A tryptophan on a loop of the target, a cysteine proteinase inhibitor from flowering plants (Mesangiospermae), is the landmark of this site. Several aromatic side chains of a 69-residue, two-helix minibinder gather around it.

Target sequence: MATLAGGIYDSASQNSSKVEELARFAIDEHNKKANATLELVGVVKVKEQVVAGQMYYLTLEAKESNGEKKLYEAKIWVKPWMDFKELQEFKELDDSLAA

Starting binder: MLELTKEQIHNIFNMMFMKWQYLEENADSERGRRELKRIFRLLKRFYRRYAEEIEREAQRELRETALNQ

Co-folded model of the target and the binder:
Amino acid sequence: MATLAGGIYDSASQNSSKVEELARFAIDEHNKKANATLELVGVVKVKEQVVAGQMYYLTLEAKESNGEKKLYEAKIWVKPWMDFKELQEFKELDDSLAA
Amino acid sequence: MLELTKEQIHNIFNMMFMKWQYLEENADSERGRRELKRIFRLLKRFYRRYAEEIEREAQRELRETALNQ
């Protein structure tokens, strides 16, 4: 049956080249906007939502300049029909949520 | 004159988008590639006509998603 639009769902292709490209995009955009120097380590989790295109919710692991690794959540809105890709939100996940 | 409701605009656009996504990931033939181009052109045409409504509904849906997380 057809996939329901509007709901967030876990992506089956967490390690695809598309997901990796989006993760790098998010890190690069965050670094530019926040004058930061994060280095992408990997993608931990991917959720998707069909909303006039696709909203990607990525859980990323990235390394700070001091070598410390942390988890981040990035939201990226992609509208392929207009070559639109925008980082909507980028935030550090609290260590207290690691349990 | 036939006018689409806000709900119809949203549903039609997202259904076309999901079909395009499916074809992009699964179309391995020349026929599939032709269908991919056709649906993409329809997506762009439909968006051009209903962009304001499509974007308004998308923002509402994303706001609702944020409230439920």

That tryptophan is W81, flanked by P80 and M82. The site also takes in a second loop, V51 to G53, strand residues including V50, M55 and W77, and a stretch near the target's N-terminus. The binder's first helix lies against both loops, while its second runs from W81 across to W77 and I8.

Each round makes one or two swaps in the parent, the best binder so far. The effects on binding may be plausible, but they and the structures are computed, not measured.

Problem: What follows from W20I, in the binder's first helix?

Solution: Predicted binding is weaker, and the parent stays. W20 rests on the target's P80, whereas the isoleucine variant cannot be placed reliably. Losing the broad ring may matter in this parent, but there is no dependable structure to show it.

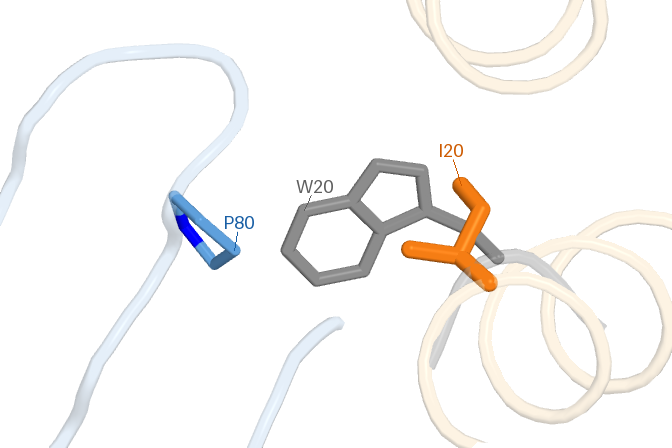
W20I beside target P80, with the old side chain in gray, the new one in orange and the target in blue. The close-ups each come from a single predicted structure, whose polar contacts are dashed; the text goes by what most predictions agree on, which may be fewer bonds.

Problem: How does L62M, in the second helix, compare with the parent?

Solution: It is predicted to destabilize the complex and is dropped. L62 sits in a hydrophobic patch formed by the target's V51, M55 and W77. With methionine the binding arrangement is uncertain, perhaps because a flexible, unbranched chain suits this patch less well.

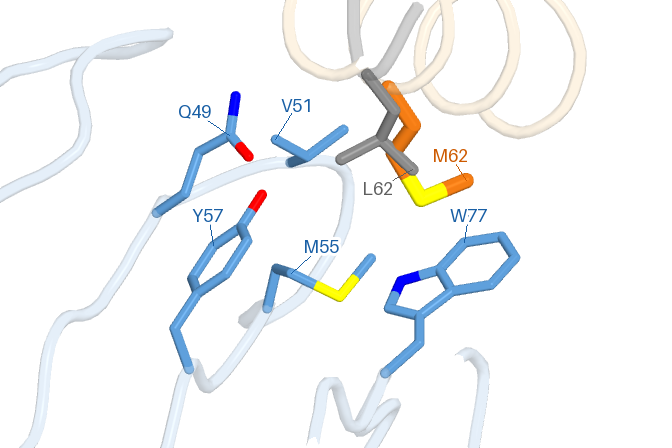
L62M with target Q49, V51, M55, Y57 and W77.

Problem: One position earlier, E61V trades an acid for a small hydrophobic residue. Which way does binding move?

Solution: Predicted binding is much stronger, and this variant becomes the parent. E61 touches the target's G6 and V51 and hydrogen-bonds to the G6 backbone; valine keeps only the V51 contact. Binder N14 also loses its hydrogen bond to target A52, and binder M18 its contact with T3. A likely reading is that removing a charge from beside a nonpolar side chain outweighs those losses.

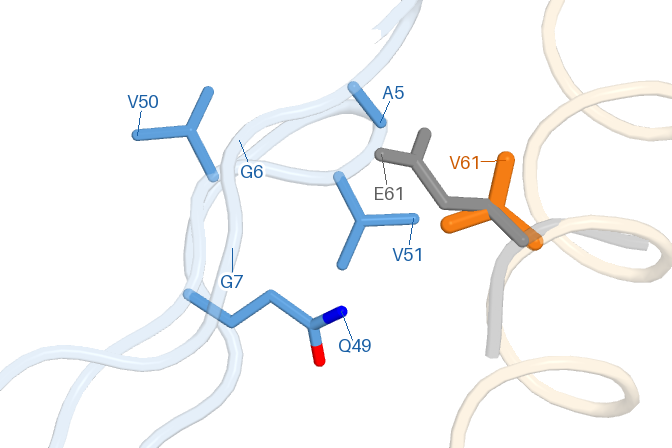
E61V with target A5, G6, V50 and V51.

Problem: What about F13L+A51P, a swap in each helix?

Solution: The pair is predicted to destabilize the complex severely, and no reliable binding geometry emerges. In the parent, F13 lies against the target's A52 and W81, while binder A51 has no lasting target contact. The lost ring or a helix-breaking proline could be responsible, and the two cannot be separated here.

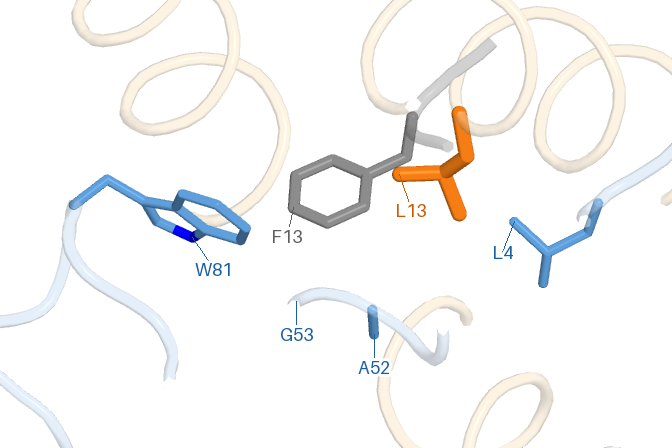
F13L with target L4, A52, G53 and W81.

Problem: F13Y keeps the ring and adds a hydroxyl. What does that do?

Solution: Predicted binding is much weaker. Tyrosine still touches the target's A52 and hydrogen-bonds to its backbone, but leaves W81. Other contacts shift: binder W20 and L43 reach W81, while F17 loses target P80 and M18 loses target V50. The new hydrogen bond apparently cannot pay for the disturbed packing.

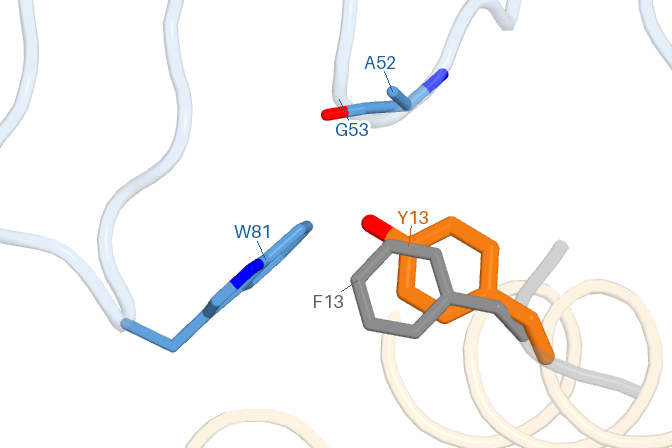
F13Y with target A52, G53 and W81.

Problem: A helical turn along, how does F17I fare?

Solution: The swap is predicted to destabilize the complex. F17 spans the target's V50, G53, Q54, P80 and W81, and isoleucine no longer reaches Q54 or P80. Binder Q21 gains a hydrogen bond to target E48, but that seems a poor substitute for a ring wide enough to cover both loops.

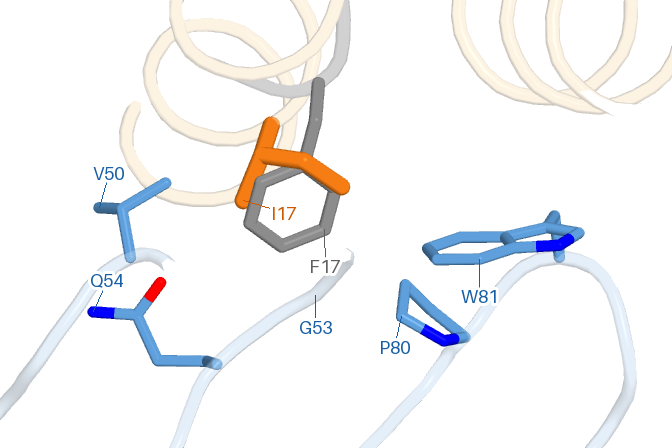
F17I with target V50, G53, Q54, P80 and W81.

Problem: Suppose both positions change at once, as F13D+F17Y. What then?

Solution: Predicted binding is far weaker. The parent's rings both meet target W81, but the variant has no trustworthy placement. Burying an aspartate is generally costly, and the tyrosine hydroxyl may need a partner too, so either swap could contribute.

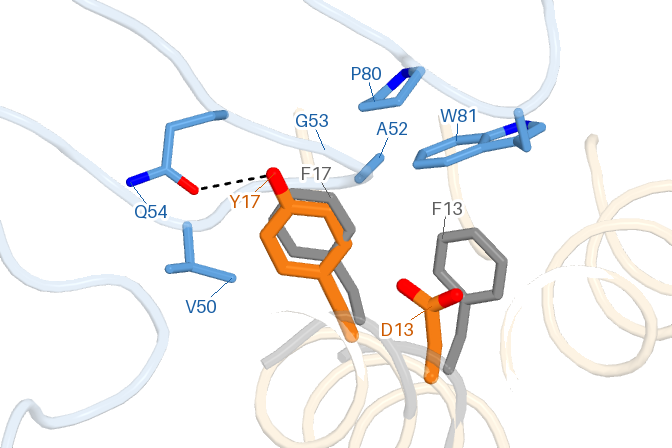
F13D+F17Y with target V50, A52, G53, Q54, P80 and W81.

Problem: F13V+N14L puts aliphatic side chains at adjacent positions. How does the complex respond?

Solution: A large destabilization is predicted. Binder F13 touches the target's A52 and W81, and N14 touches V50; where their replacements sit is unresolved. The result agrees with the other F13 variants, though leucine may share the blame.

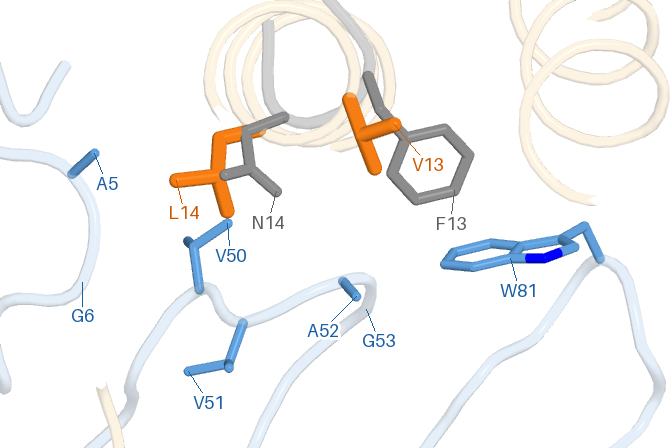
F13V+N14L with target A5, V50, A52 and W81.

Problem: What would you expect from M1S, at the binder's N-terminus?

Solution: Predicted binding is stronger, so M1S joins E61V in the parent. Neither methionine nor serine makes a lasting contact with the target. Binder L43 now touches target W81, but the contacts offer no clear explanation for the gain.

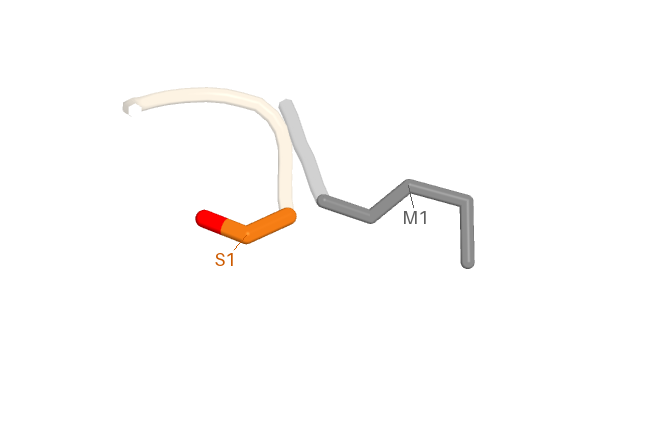
M1S, with no target residue near enough to be drawn.

Problem: Back in the first helix, what is the effect of F17D?

Solution: It is predicted to destabilize the complex greatly, leaving the binder's position in doubt. A short, charged side chain replaces the ring that reaches from target V50 to W81. Aspartate would presumably give up that packing and also pay to shed its water.

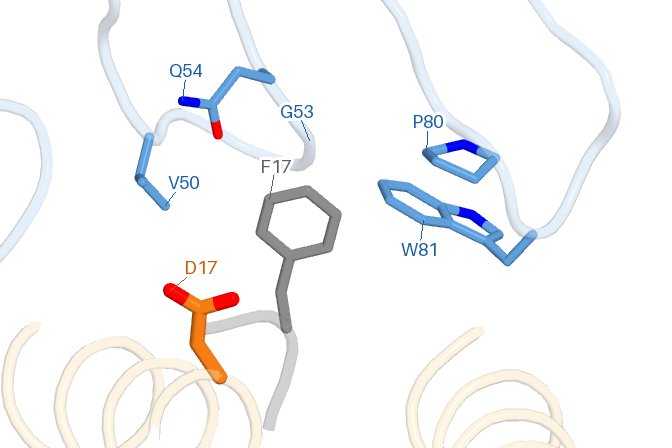
F17D laid onto the parent's pose, with target V50, G53, Q54, P80 and W81.

Problem: How does L62V+T65I, near the end of the second helix, turn out?

Solution: Predicted binding is much weaker. V62 keeps the target's M55 but loses V51 and W77. T65 lies against target I8 and hydrogen-bonds to Q49, whereas isoleucine, lacking a hydroxyl, only grazes Q49. Both losses plausibly contribute, in unknown shares.

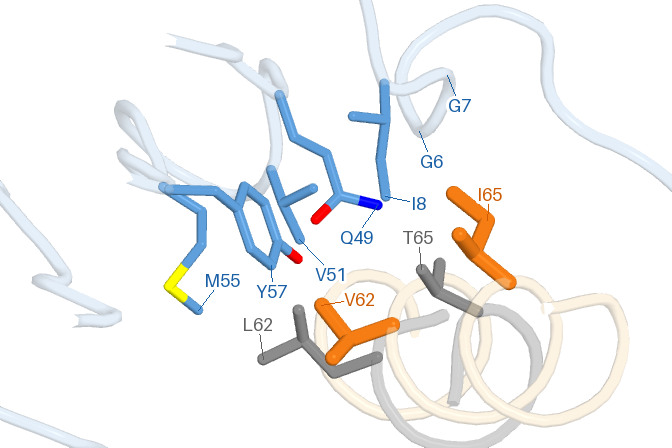
L62V+T65I with target I8, Q49, V51, M55 and Y57.

Problem: K6P+H10Y alters the early part of the first helix. Stronger, weaker or unchanged?

Solution: The pair is predicted to stabilize the complex, and both swaps enter the parent. Neither old residue holds a steady target contact, nor does P6, but Y10 settles against the target's V51. Binder N14 regains its hydrogen bond to the A52 backbone, while L43 leaves target W81. Tyrosine may add useful packing, and proline is often comfortable near a helix's start, but neither is tested alone.

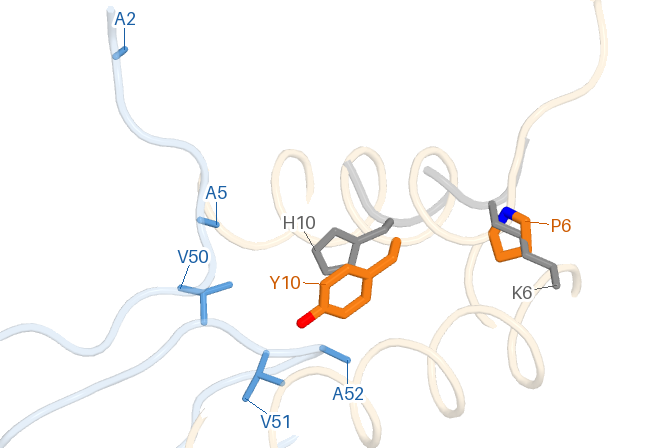
K6P+H10Y with target A2, A5, V50, V51 and A52.

Problem: A58G removes a methyl group from the second helix. What happens?

Solution: Predicted binding is weaker. Alanine nestles against the target's V51 and W77, while glycine only brushes V51 and A52. Binder Y10 and I54 pick up contacts with A52 without making up the difference. The methyl probably fills a small space, and glycine may also loosen the helix.

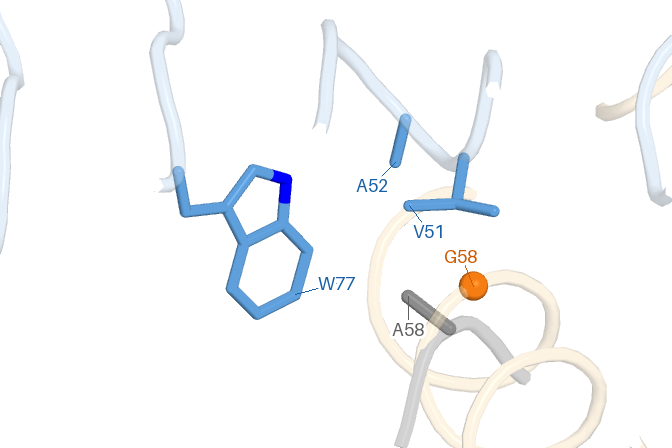
A58G with target V51, A52 and W77.

Problem: Where does F13R+E25P, both in the first helix, stand against the parent?

Solution: It is predicted to destabilize the complex sharply, and no convincing bound structure results. F13 meets the target's A52 and W81, whereas E25 hardly reaches target K18. A charge in that nonpolar spot and a proline in the helix are both plausible causes.

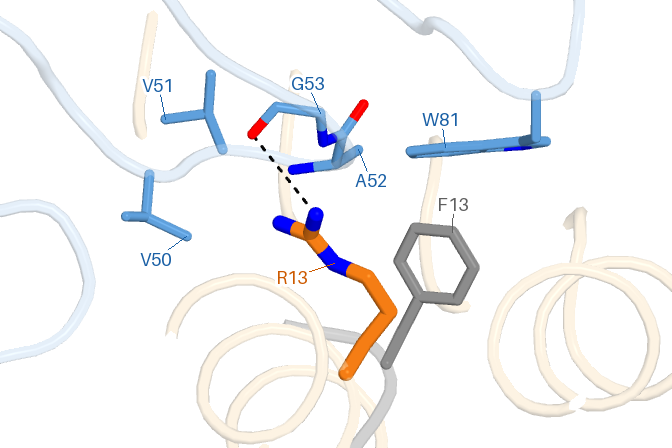
F13R with target V50, V51, A52, G53 and W81.

Problem: And if position 25 changes alone, as E25L?

Solution: Predicted binding is essentially unchanged, so the parent stays. Glutamate's marginal contact with target K18 disappears, and leucine finds no steady partner. The opposite charges seem to contribute little here.

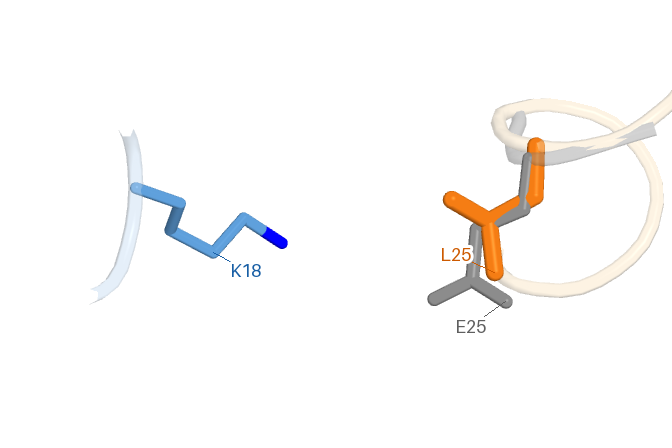
E25L with target K18.

Problem: L62I moves the branch point of a side chain. What does the complex make of that?

Solution: Predicted stability is about the same, and leucine is retained. Isoleucine still meets the target's V51, M55 and W77, although binder V61 loses V51. Taken with the methionine and valine variants, this suggests that the patch suits a branched side chain of leucine's size.

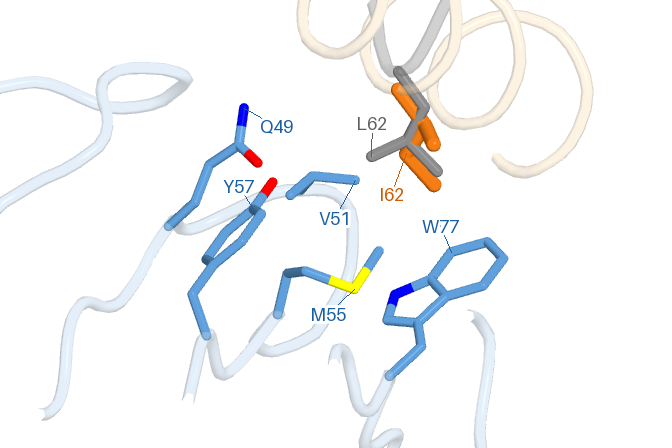
L62I with target Q49, V51, M55, Y57 and W77.

Problem: What comes of N14Y, which adds a ring to the first helix?

Solution: Predicted binding is far weaker. N14 touches the target's V50 and hydrogen-bonds to the A52 backbone. Tyrosine keeps V50, adds L4 and A5, and bonds to the G6 backbone instead. Binder Y10 and N11 also gain contacts, while F17 loses target Q54. The contacts alone do not explain so large a drop, though a grip on the possibly mobile N-terminal stretch may be worth less than the original fit.

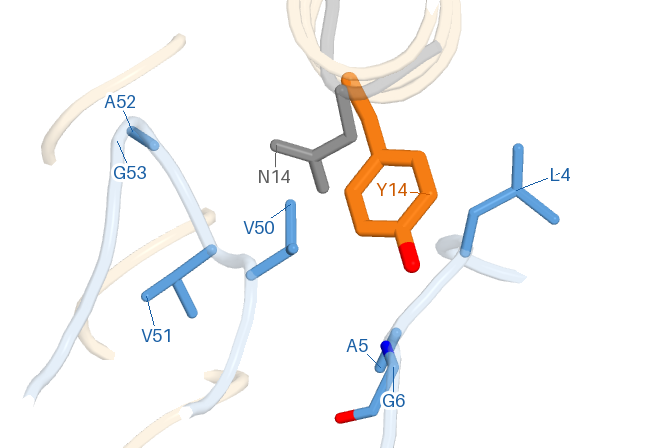
N14Y with target L4, A5, G6, V50 and A52.

Problem: W20V+Q21S shrinks two neighbouring side chains. What is your guess?

Solution: Predicted binding holds about level, and the parent is kept. V20 gives up the target's P80, and S21 only skims Q54, to which glutamine hydrogen-bonds. Binder F40 also loses P80, but M18 gains target L4 and L43 gains W81, which may compensate. Despite the W20I result, then, tryptophan is not required in every setting.

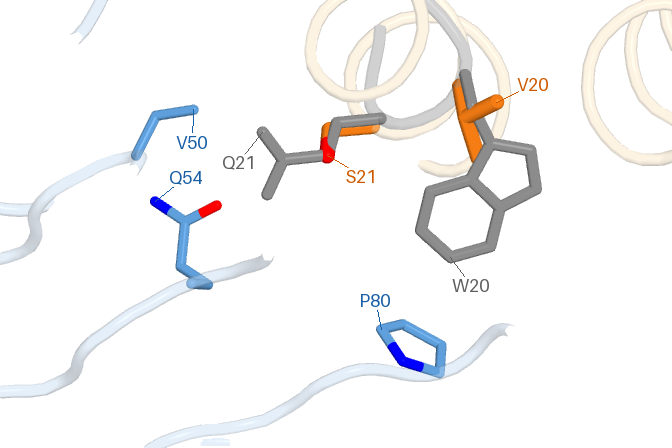
W20V+Q21S with target V50, Q54 and P80.

Problem: In the second helix, what does Q59V do?

Solution: It is predicted to leave the complex about as stable as before and is not carried forward. In this parent Q59 scarcely touches the target's W77, and valine has no lasting contact. Binder M18 gains target L4 to no evident benefit. Position 59 appears peripheral.

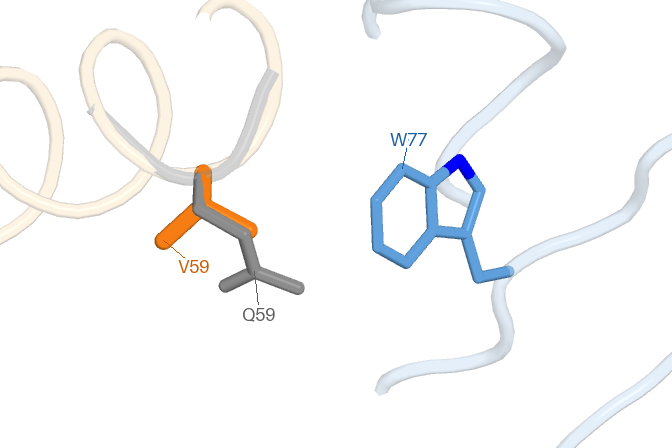
Q59V with target W77.

The best design of the series carries M1S+K6P+H10Y+E61V. Its predicted binding is much stronger than the starting binder's, and its interface is modelled with confidence.

Final binder: SLELTPEQIYNIFNMMFMKWQYLEENADSERGRRELKRIFRLLKRFYRRYAEEIEREAQRVLRETALNQ

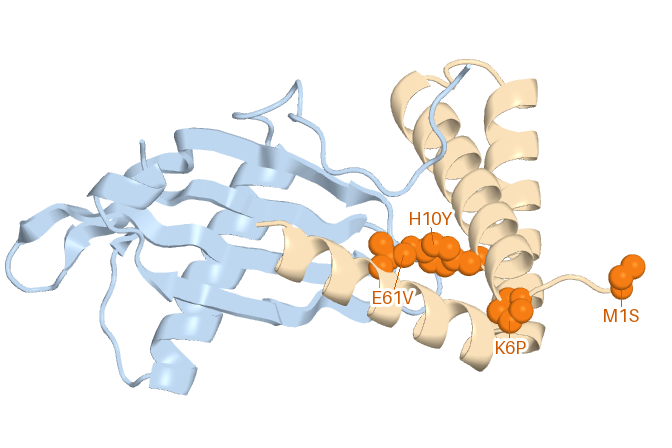
The whole final complex, with the target in pale blue, the binder in pale orange and the side chains that differ from the start as orange spheres.

So what does this target want? The predictions favor phenylalanine at binder positions 13 and 17, joining the target's A52 and G53 loop to W81. At 14 they prefer asparagine, bonded to the A52 backbone, over tyrosine. Around the target's V51, M55 and W77 they favor closely fitted nonpolar side chains: alanine at 58, valine at 61, and leucine or isoleucine at 62. Y10, also on V51, is favored together with P6, and S1 is favored for reasons that remain unclear.

Binder F40 and Y47 complete the cluster around W81, E55 forms a salt bridge with target K79, and T65 hydrogen-bonds to target Q49, though no round isolates their worth. Positions 25 and 59 each tolerate a hydrophobic swap, and the evidence at 20 is mixed.

The predictions argue against charge on the nonpolar patches, smaller side chains at 13 or 17, tyrosine at 13 or 14, glycine at 58 and methionine at 62. Proline well past the start of a helix is suspect too, although it appears only alongside F13 swaps. Extra contacts or hydrogen bonds bring no predicted benefit in the variants that disturb the packing of F13 and F17.